# Minibinder variants against a PepSY-like domain

A tryptophan sits in a strand at the center of this site, offering a broad aromatic face to anything that docks there. The target is a beta-lactamase-inhibitor-like, PepSY-like domain-containing protein from Chitinophagaceae. The binder is a 68-residue helical minibinder. The structures here are computer models, and the binding outcomes are likewise computed estimates from predicted interfaces; nothing has been measured.

Target sequence: MKQFFTLVLLAASFFAKSTPVNSKPTEPAAVQAFEAAYGKNANATWNCTPSGCRVQFEHKGQYITAVYSQTGKLRFYKKHILSTQLPTALQLSLKNRLNAYWISDVQETSAPNGATYVITLENASKKITLNASGGTWQQTKTISKA

Starting binder sequence: DKKFEKLIKLLPKELQPYAKEVLKELEKKPYDKVFKLFEKKLKKDGLSIKRRNAILDFPFQVRIIRQQ

The predicted pose of the binder on its target:
């Protein structure tokens, strides 16, 4: 948490300042890395500090947040995906829940050490959050909607 | 059709018409054509990314439930 939130907290002059700066950085490293990966995107929203940049954009129907270091290295990205983009084992393991829940969100977080997934399942009574970093779902949150 | 009605009713009310329409179109067209059609339609109708994805995922949910 401290390393990720120290990234967020060191970037936290990045996020915790909440003070807007220019929507697109003047420093080319993160923009160059972004454009190499995703092409030019006039609708991308940038938030940069001296320690790095966060960019939010839509690409091929997916809403993506990417985080770059000040030298343009990708630290991670997070995106909303379809369940069909999950590893097959994770897809199949949902079967017993899908009679009673709809899929309200699927997120992928990808970093150099691998990908993790979060799925949200809902019905009229409950909202269930499952997390996967190893190949199975672990239920991490349940909210009753009463 | 009655089996899918129960699954459709799990969705928020505002999404249920879209889910019905997607299943109806899948009776006539292959998945990839229906997917492309609804990607455009849902975005044009102003649905958020999460709501669009929920509709586009619904055929998968139906398919996986049908497997024994």

The tryptophan is the target's Trp102. In the starting model, the binder's Leu10, Leu11, Pro12 and Ala54 all touch it. Further along helix 4, the binder's Asp57 and Phe60 meet target Ser83 and its neighbors, while Gln61 reaches Leu98 and Tyr101. Each variant below is built on the running best, which at first is this starting design.

## 1. Leu11, Asp57 and Phe60

The mutations are glutamate in place of Leu11, serine in place of Asp57 and leucine in place of Phe60. In the binder, Leu11 lies in a loop against target Trp102. Asp57, on helix 4, touches Leu82 and hydrogen-bonds to Ser83, both its side chain and its backbone. Phe60, one turn on, covers Ser83, Thr84, Gln91 and Ile103.

Entry: the triple variant, binder against the target: a large predicted regression from the running best, which stands.

Glu11 still touches Trp102, but Ser57 loses the Ser83 hydrogen bonds and Leu60 keeps only Ser83 and Gln91. A likely factor is that both helix 4 replacements are smaller, though the three mutations cannot be separated.

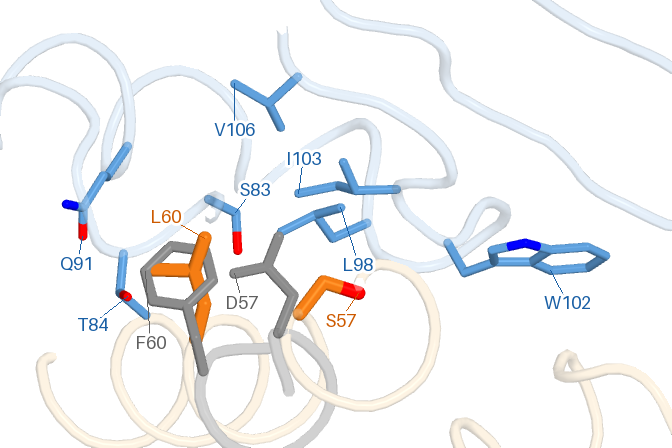
Leucine in place of Phe60 and serine in place of Asp57, near target Ser83, Gln91 and Ile103; the old side chain is gray, the new one orange and the target's residues blue. In every panel, a dashed line is a polar contact in that particular model; some don't hold up in repeat predictions, and the text doesn't count them.

## 2. Lys50, Asp57 and Gln67

Histidine replaces Lys50, valine replaces Asp57 and asparagine replaces Gln67. Lys50, on helix 4, touches target His80 and forms a salt bridge with Asp105. Asp57 holds Ser83 as before. Gln67, in the C-terminal loop, hydrogen-bonds through its backbone to Lys95.

After these mutations, the binder is predicted to hold on to the target far more loosely than the running best does, so none is kept.

His50 and Asn67 make no steady contact. Val57 touches Ser83 and Ile103 without hydrogen bonds, presumably because its side chain is nonpolar.

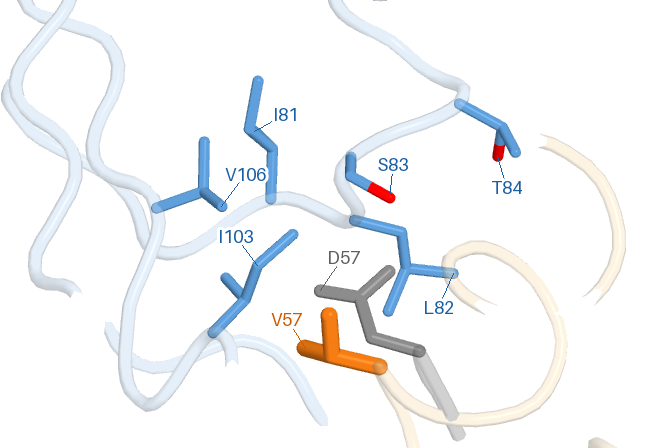
Valine in place of Asp57, with target Leu82, Ser83 and Ile103 among the residues drawn.

## 3. Leu10, Pro12 and Phe60

The mutations are tyrosine in place of Leu10, glycine in place of Pro12 and valine in place of Phe60. Leu10, on helix 1, touches target Ala100, Tyr101 and Trp102, with a backbone hydrogen bond to Trp102. Pro12 rests on Trp102 too, and Phe60 spans the Ser83 to Ile103 patch.

Swap in all three and the binder ends up, by prediction, a much weaker binder; the running best is unchanged.

Tyr10 shifts to Ala100, Asn123 and Ala124, Gly12 touches nothing steadily, and Val60 keeps only Thr84. Lost side-chain bulk at 12 and 60 may contribute, with the shares unknown.

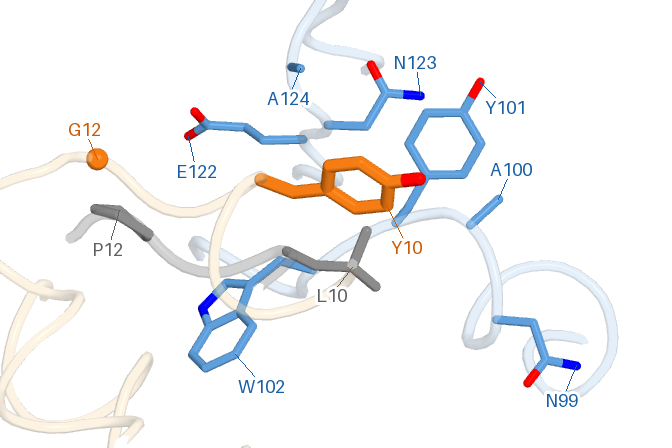
Tyrosine in place of Leu10 and glycine in place of Pro12, around target Tyr101, Trp102 and Asn123.

## 4. Leu7, Ile49 and Lys50

Here tyrosine replaces Leu7, valine replaces Ile49 and arginine replaces Lys50. Leu7, on helix 1, sits near target Leu98 and Asn99 with little real contact. Ile49, on helix 4, touches Glu58 and Tyr63. Lys50 pairs with Asp105.

What happens to binding with this variant is that it goes down, plainly, in the prediction. The running best stays.

Arg50 preserves the salt bridge, and Tyr7 gains a hydrogen bond to the backbone of Leu98. Val49 keeps Tyr63 but not Glu58, and the unmutated Gln61 loses its hydrogen bonds to the backbones of Leu98 and Tyr101. The contacts do not settle which change matters.

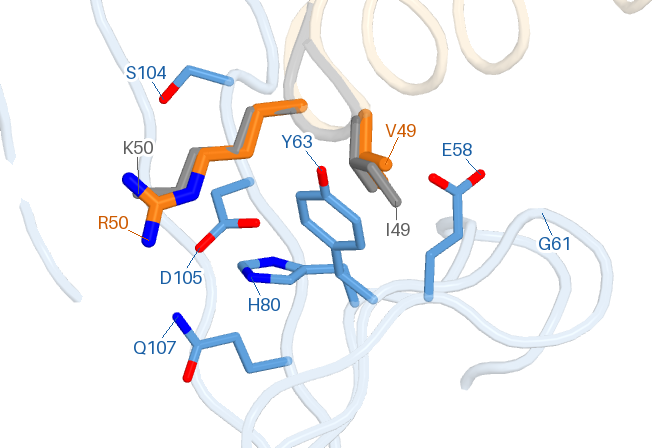
Arginine in place of Lys50 and valine in place of Ile49, beside target Glu58, Tyr63, His80 and Asp105.

## 5. Leu10, Leu11 and Asp57

Lysine replaces Leu10, tyrosine replaces Leu11 and asparagine replaces Asp57. The first two touch target Trp102, Leu10 also reaching Ala100 and Tyr101; Asp57 hydrogen-bonds to Ser83.

Entry: this variant, binder against the target: essentially no predicted change from the running best, which is retained.

Lys10 keeps its backbone hydrogen bond to Trp102, and Tyr11 still lies against that ring. Asn57 keeps both Ser83 hydrogen bonds and adds contact with Ile103. Asparagine is polar like aspartate but uncharged, so the negative charge may not be essential here.

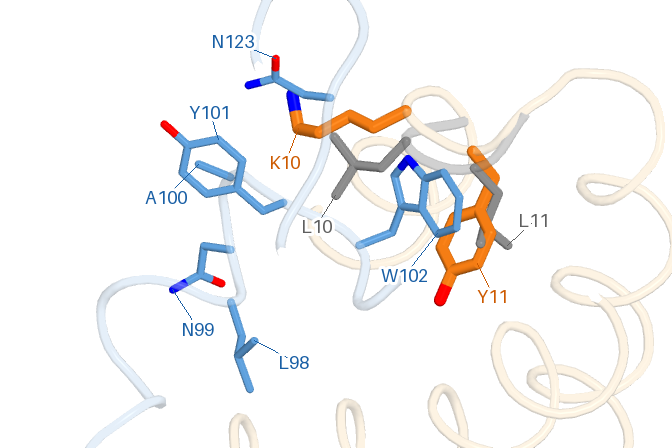
Lysine in place of Leu10 and tyrosine in place of Leu11, with target Ala100, Tyr101 and Trp102 among the residues drawn.

## 6. Lys50 and Asp57

Serine replaces Lys50 and valine again replaces Asp57. The old residues, both on helix 4, supply the salt bridge to target Asp105 and the hydrogen bonds to Ser83.

After the two mutations, the model expects the binder to hold on to the target far more loosely than the running best does. Neither is carried forward.

Ser50 comes near Ser104 but hardly engages it. Val57 touches Ile103 alone, and Ala54 loses Trp102. Valine's inability to hydrogen-bond to Ser83 is again a plausible part of the cause.

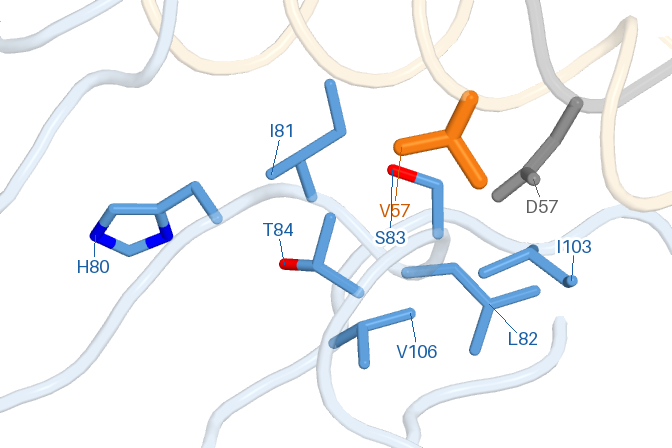
Valine in place of Asp57, with target Leu82, Ser83 and Ile103 among the residues drawn.

## 7. Leu15, Phe60 and Gln61

Isoleucine replaces Leu15, proline replaces Phe60 and methionine replaces Gln61. Leu15, on helix 2, has little contact with target Trp102. Phe60 covers the Ser83 patch, and Gln61 touches Leu98 while hydrogen-bonding to the backbones of Leu98 and Tyr101.

Swap in the trio and the binder ends up a weaker binder, plainly so, in the prediction. The running best holds.

Pro60 retains only Thr84. Met61 touches Leu98 and Trp102 but, being nonpolar, makes neither hydrogen bond. Either loss could contribute.

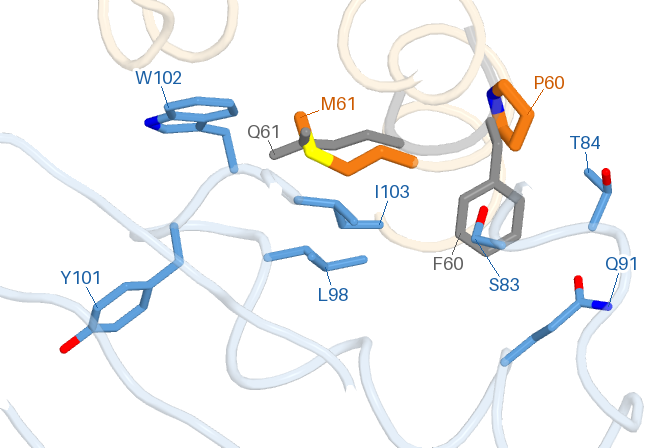
Methionine in place of Gln61 and proline in place of Phe60, around target Ser83, Leu98 and Trp102.

## 8. Arg52, Asp57 and Gln67

Leucine replaces Arg52, glutamate replaces Asp57 and asparagine replaces Gln67. Arg52, on helix 4, forms a salt bridge with target Glu58. Asp57 holds Ser83, and Gln67 holds Lys95 through its backbone.

What happens to binding with this variant is that it roughly stays put, according to the model; the running best is kept.

Leu52 touches nothing steadily, Asn67 hardly meets Lys95, and Lys50 loses its salt bridge with Asp105. Glu57, however, keeps both Ser83 hydrogen bonds and adds Ile103. The longer acid seems to be tolerated, and the lost salt bridges seem to cost little in this combination.

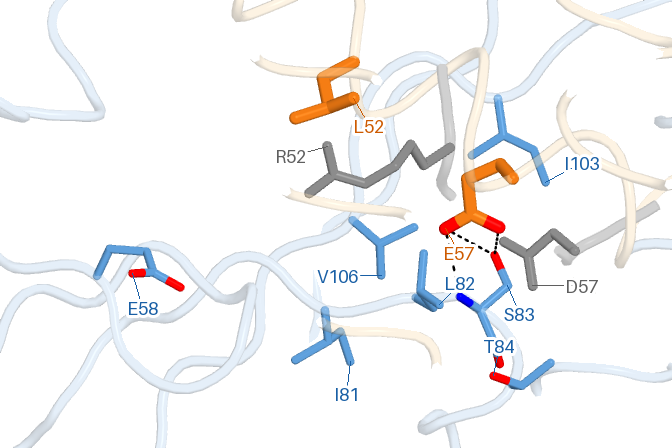
Glutamate in place of Asp57 and leucine in place of Arg52, near target Glu58, Leu82 and Ser83.

## 9. Asp57 and Phe60

Asparagine replaces Asp57 and tryptophan replaces Phe60. Asp57 touches target Leu82 and Ser83, and Phe60 covers Ser83, Thr84, Gln91 and Ile103.

Entry: the double variant, binder against the target: a plain predicted improvement on the running best. Both mutations are carried forward.

Trp60 keeps all four of phenylalanine's contacts, adds Leu98 and hydrogen-bonds to Gln91. Asn57 keeps its Ser83 hydrogen bonds and gains Ile103. The larger aromatic side chain probably helps, although the pair was tried together.

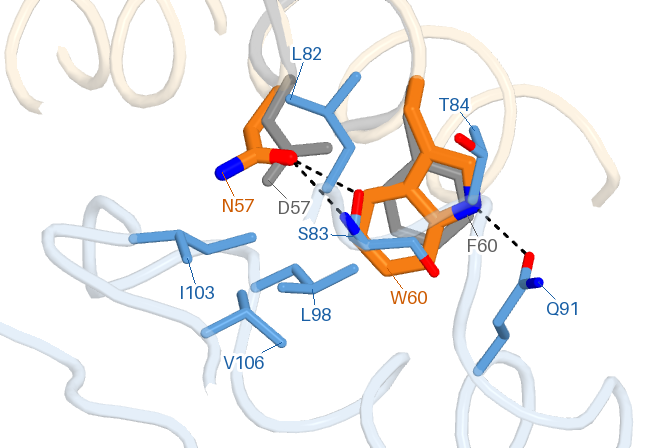
Tryptophan in place of Phe60 and asparagine in place of Asp57, with target Ser83, Gln91, Leu98 and Ile103 among the residues drawn.

## 10. Leu7 and Leu56

Threonine replaces Leu7 and glutamate replaces Leu56. In the new running best, Leu7 sits close to target Leu98, Asn99 and Tyr101 without much contact, and Leu56, on helix 4, is similarly marginal beside Leu82.

After both mutations, the binder is predicted to hold on to the target far more loosely than the running best does, and they are dropped.

Thr7 has no steady contact, and Glu56 stays marginal at Leu82. Placing a charge beside a greasy leucine may be unfavorable, but the few contacts involved hardly explain so large a drop.

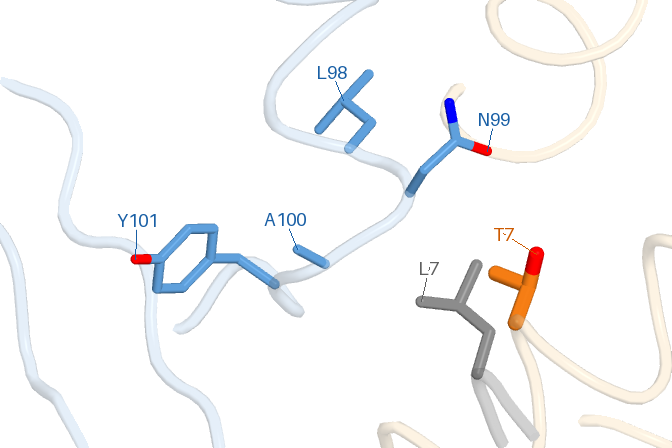
Threonine in place of Leu7, near target Leu98, Asn99, Ala100 and Tyr101.

## 11. Ala54, Ile64 and Gln68

Leucine replaces Ala54, valine replaces Ile64 and aspartate replaces Gln68. Ala54 touches target Trp102, Ile64 touches Lys95 and Leu98, and Gln68, at the C-terminus, touches Lys95.

Swap in these three and the binder ends up a plainly weaker binder by prediction, leaving the running best in place.

Leu54 gains Ser104, and Val64 keeps both its partners. Asp68 loses Lys95, and Leu10 loses Ala100. These modest shifts do not clearly explain the result.

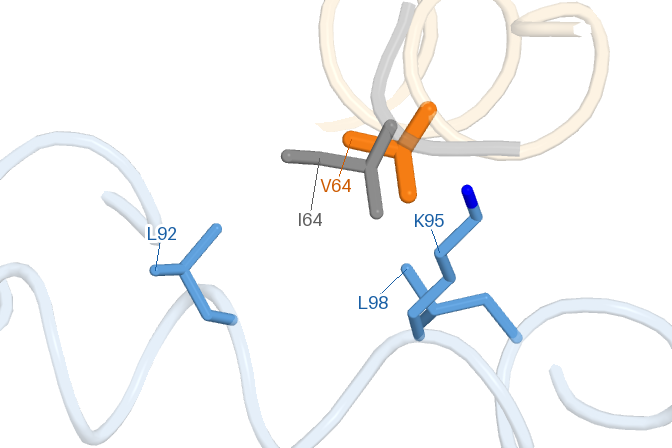
Valine in place of Ile64, beside target Leu92, Lys95 and Leu98.

## 12. Leu11, Leu56 and Gln61

Lysine replaces Leu11, phenylalanine replaces Leu56 and glutamate replaces Gln61. Leu11 touches target Trp102, Leu56 is marginal at Leu82, and Gln61 hydrogen-bonds to the backbones of Leu98 and Tyr101.

What happens to binding with this variant is that it goes down, by a large predicted margin. The running best survives.

Lys11 still touches Trp102 and Phe56 remains marginal. Glu61 touches Leu98 and Ile103 but loses both hydrogen bonds. The added negative charge at 61 may be part of the problem.

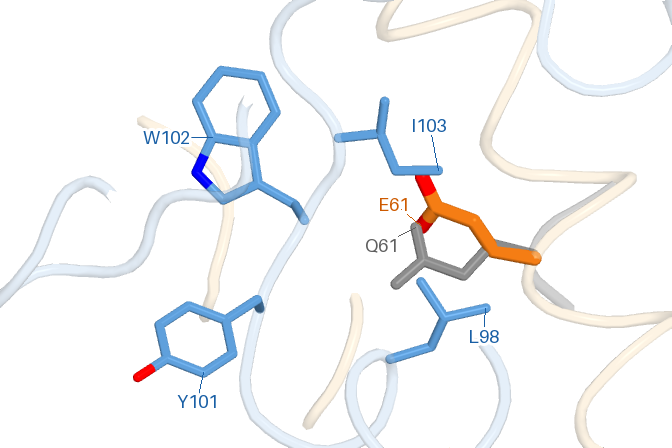
Glutamate in place of Gln61, near target Leu98, Tyr101, Trp102 and Ile103.

## 13. Leu7 and Trp60

Phenylalanine replaces Leu7 and tyrosine replaces Trp60. Leu7 is still marginal near target Leu98, while Trp60 covers five residues from Ser83 to Ile103 and hydrogen-bonds to Gln91.

Entry: this pair, binder against the target: a large predicted regression from the running best, so Trp60 and Leu7 remain.

Phe7 gains no firm contact. Tyr60 loses Leu98, though it keeps the other four and hydrogen-bonds to Gln91's backbone. Tyrosine's smaller ring system may cover less of the patch, but Phe7 could share the blame.

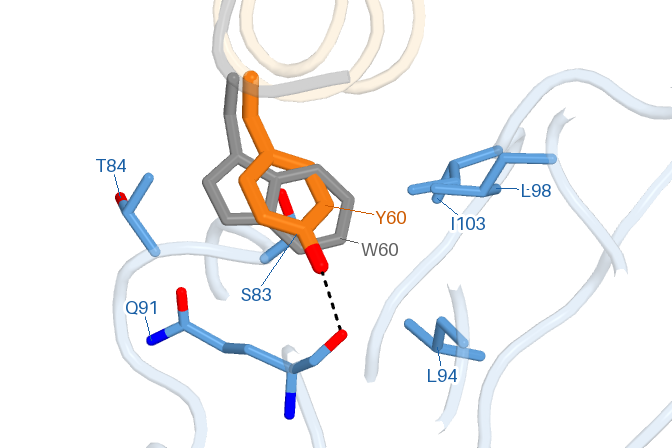
Tyrosine in place of Trp60, with target Ser83, Gln91, Leu98 and Ile103 among the residues drawn.

## 14. Leu7, Ile49 and Pro59

Isoleucine replaces Leu7, glutamine replaces Ile49 and alanine replaces Pro59. Leu7 is marginal, Ile49 touches target Glu58 and Tyr63, and Pro59, on helix 4, has no steady contact.

After the three mutations, the binder is predicted to hold on to the target more tightly than the running best does, by a plain margin. All three are carried forward.

Ile7 now touches Asn99 and Trp102. Gln49 touches Gln62 and hydrogen-bonds to the backbones of Tyr63 and His80, as a polar side chain can. Ala59 still touches nothing, and the gain cannot be assigned to one mutation.

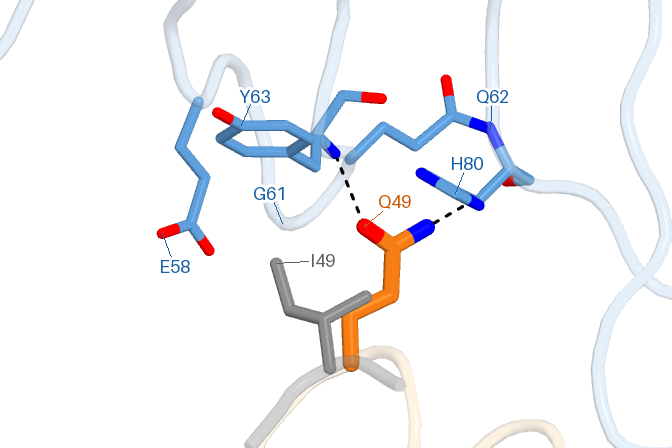
Glutamine in place of Ile49, near target Gln62, Tyr63 and His80.

## 15. Pro12 and Ala54

Tryptophan replaces Pro12 and valine replaces Ala54. Pro12 touches target Trp102, and Ala54 lies near Trp102 and Ile103 with little contact.

Swap in both and the binder ends up binding about like the running best, in the model's estimate; the running best stays as it was.

Trp12 and Val54 both touch Trp102, but Leu10 loses Tyr101 and its backbone hydrogen bond to Trp102. Gains and losses may offset each other.

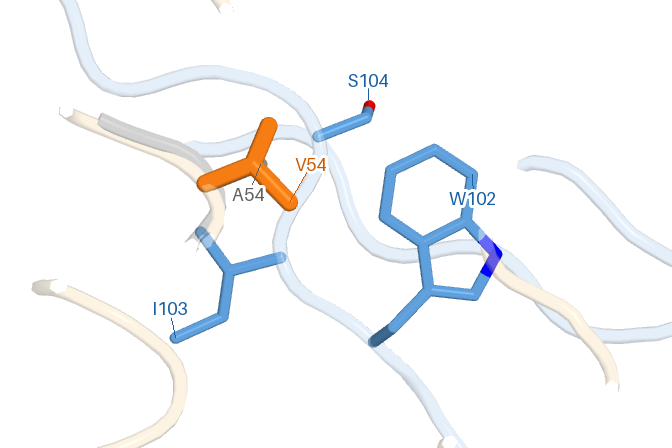
Valine in place of Ala54, near target Trp102, Ile103 and Ser104.

## 16. Asn57 and Gln61

Aspartate replaces Asn57, restoring the starting residue, and asparagine replaces Gln61. Asn57 hydrogen-bonds to target Ser83 and touches Ile103; Gln61 hydrogen-bonds to the backbones of Leu98 and Tyr101.

What happens to binding with this variant is that it goes down, with a large predicted drop. Neither mutation is kept.

Asp57 retains the Ser83 hydrogen bonds and regains Leu82. Asn61 keeps Leu98 but loses Tyr101, perhaps because its side chain is shorter. Trp60 also loses its hydrogen bond to Gln91.

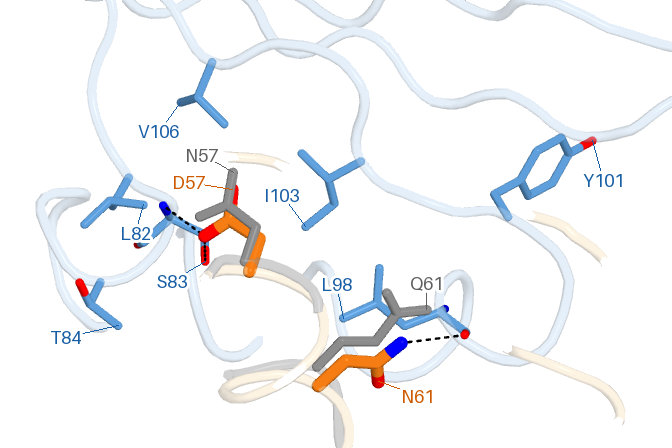
Aspartate in place of Asn57 and asparagine in place of Gln61, around target Ser83, Leu98, Tyr101 and Ile103.

## The overall best

The best predicted design is the variant from entry 14. It differs from the start by Ile7, Gln49, Asn57, Ala59 and Trp60.

Final binder sequence: DKKFEKIIKLLPKELQPYAKEVLKELEKKPYDKVFKLFEKKLKKDGLSQKRRNAILNFAWQVRIIRQQ

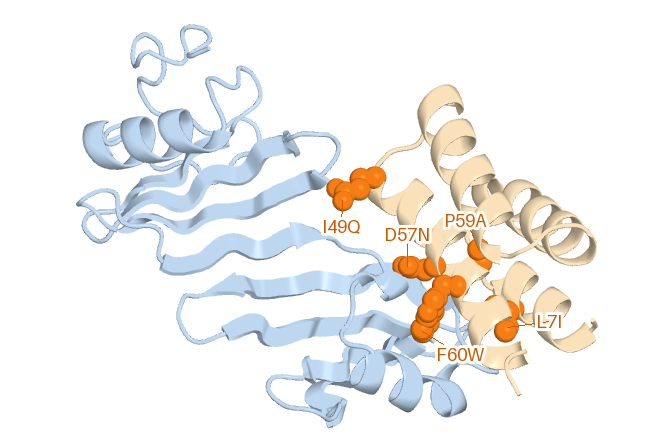
The whole final complex, target pale blue and binder pale orange, with the side chains that differ from the start as orange spheres.

## What this target wants from a binder

The predictions favor a large aromatic at position 60, facing target Ser83, Thr84, Gln91, Leu98 and Ile103. Tryptophan appears in the best designs; leucine, valine, proline and tyrosine all appear in weaker variants, always alongside other mutations.

Position 57 favors a polar side chain that hydrogen-bonds to Ser83. Asparagine and glutamate appear in variants that hold up, while serine and valine, which lose those bonds, do not. Aspartate serves in the start, yet its return accompanies a large drop, so the bonds alone are not enough.

Position 61 favors glutamine, which reaches the backbones of Leu98 and Tyr101. Methionine, glutamate and asparagine each come with a loss, though never alone.

Around Trp102, positions 10, 11 and 12 tolerate some variety: lysine at 10, tyrosine at 11 and tryptophan at 12 occur in variants that hold level. Glutamate or lysine at 11, and glycine at 12, are riskier choices. At 7, isoleucine looks better than tyrosine, threonine or phenylalanine, and at 49 glutamine looks better than valine, but again no mutation was isolated.

The salt bridge from Lys50 to Asp105 looks dispensable, since it is absent from the best model. The predictions favor filling the patch around Ser83 and Ile103 and satisfying nearby backbone groups, and they warn against small or nonpolar replacements where those contacts are made.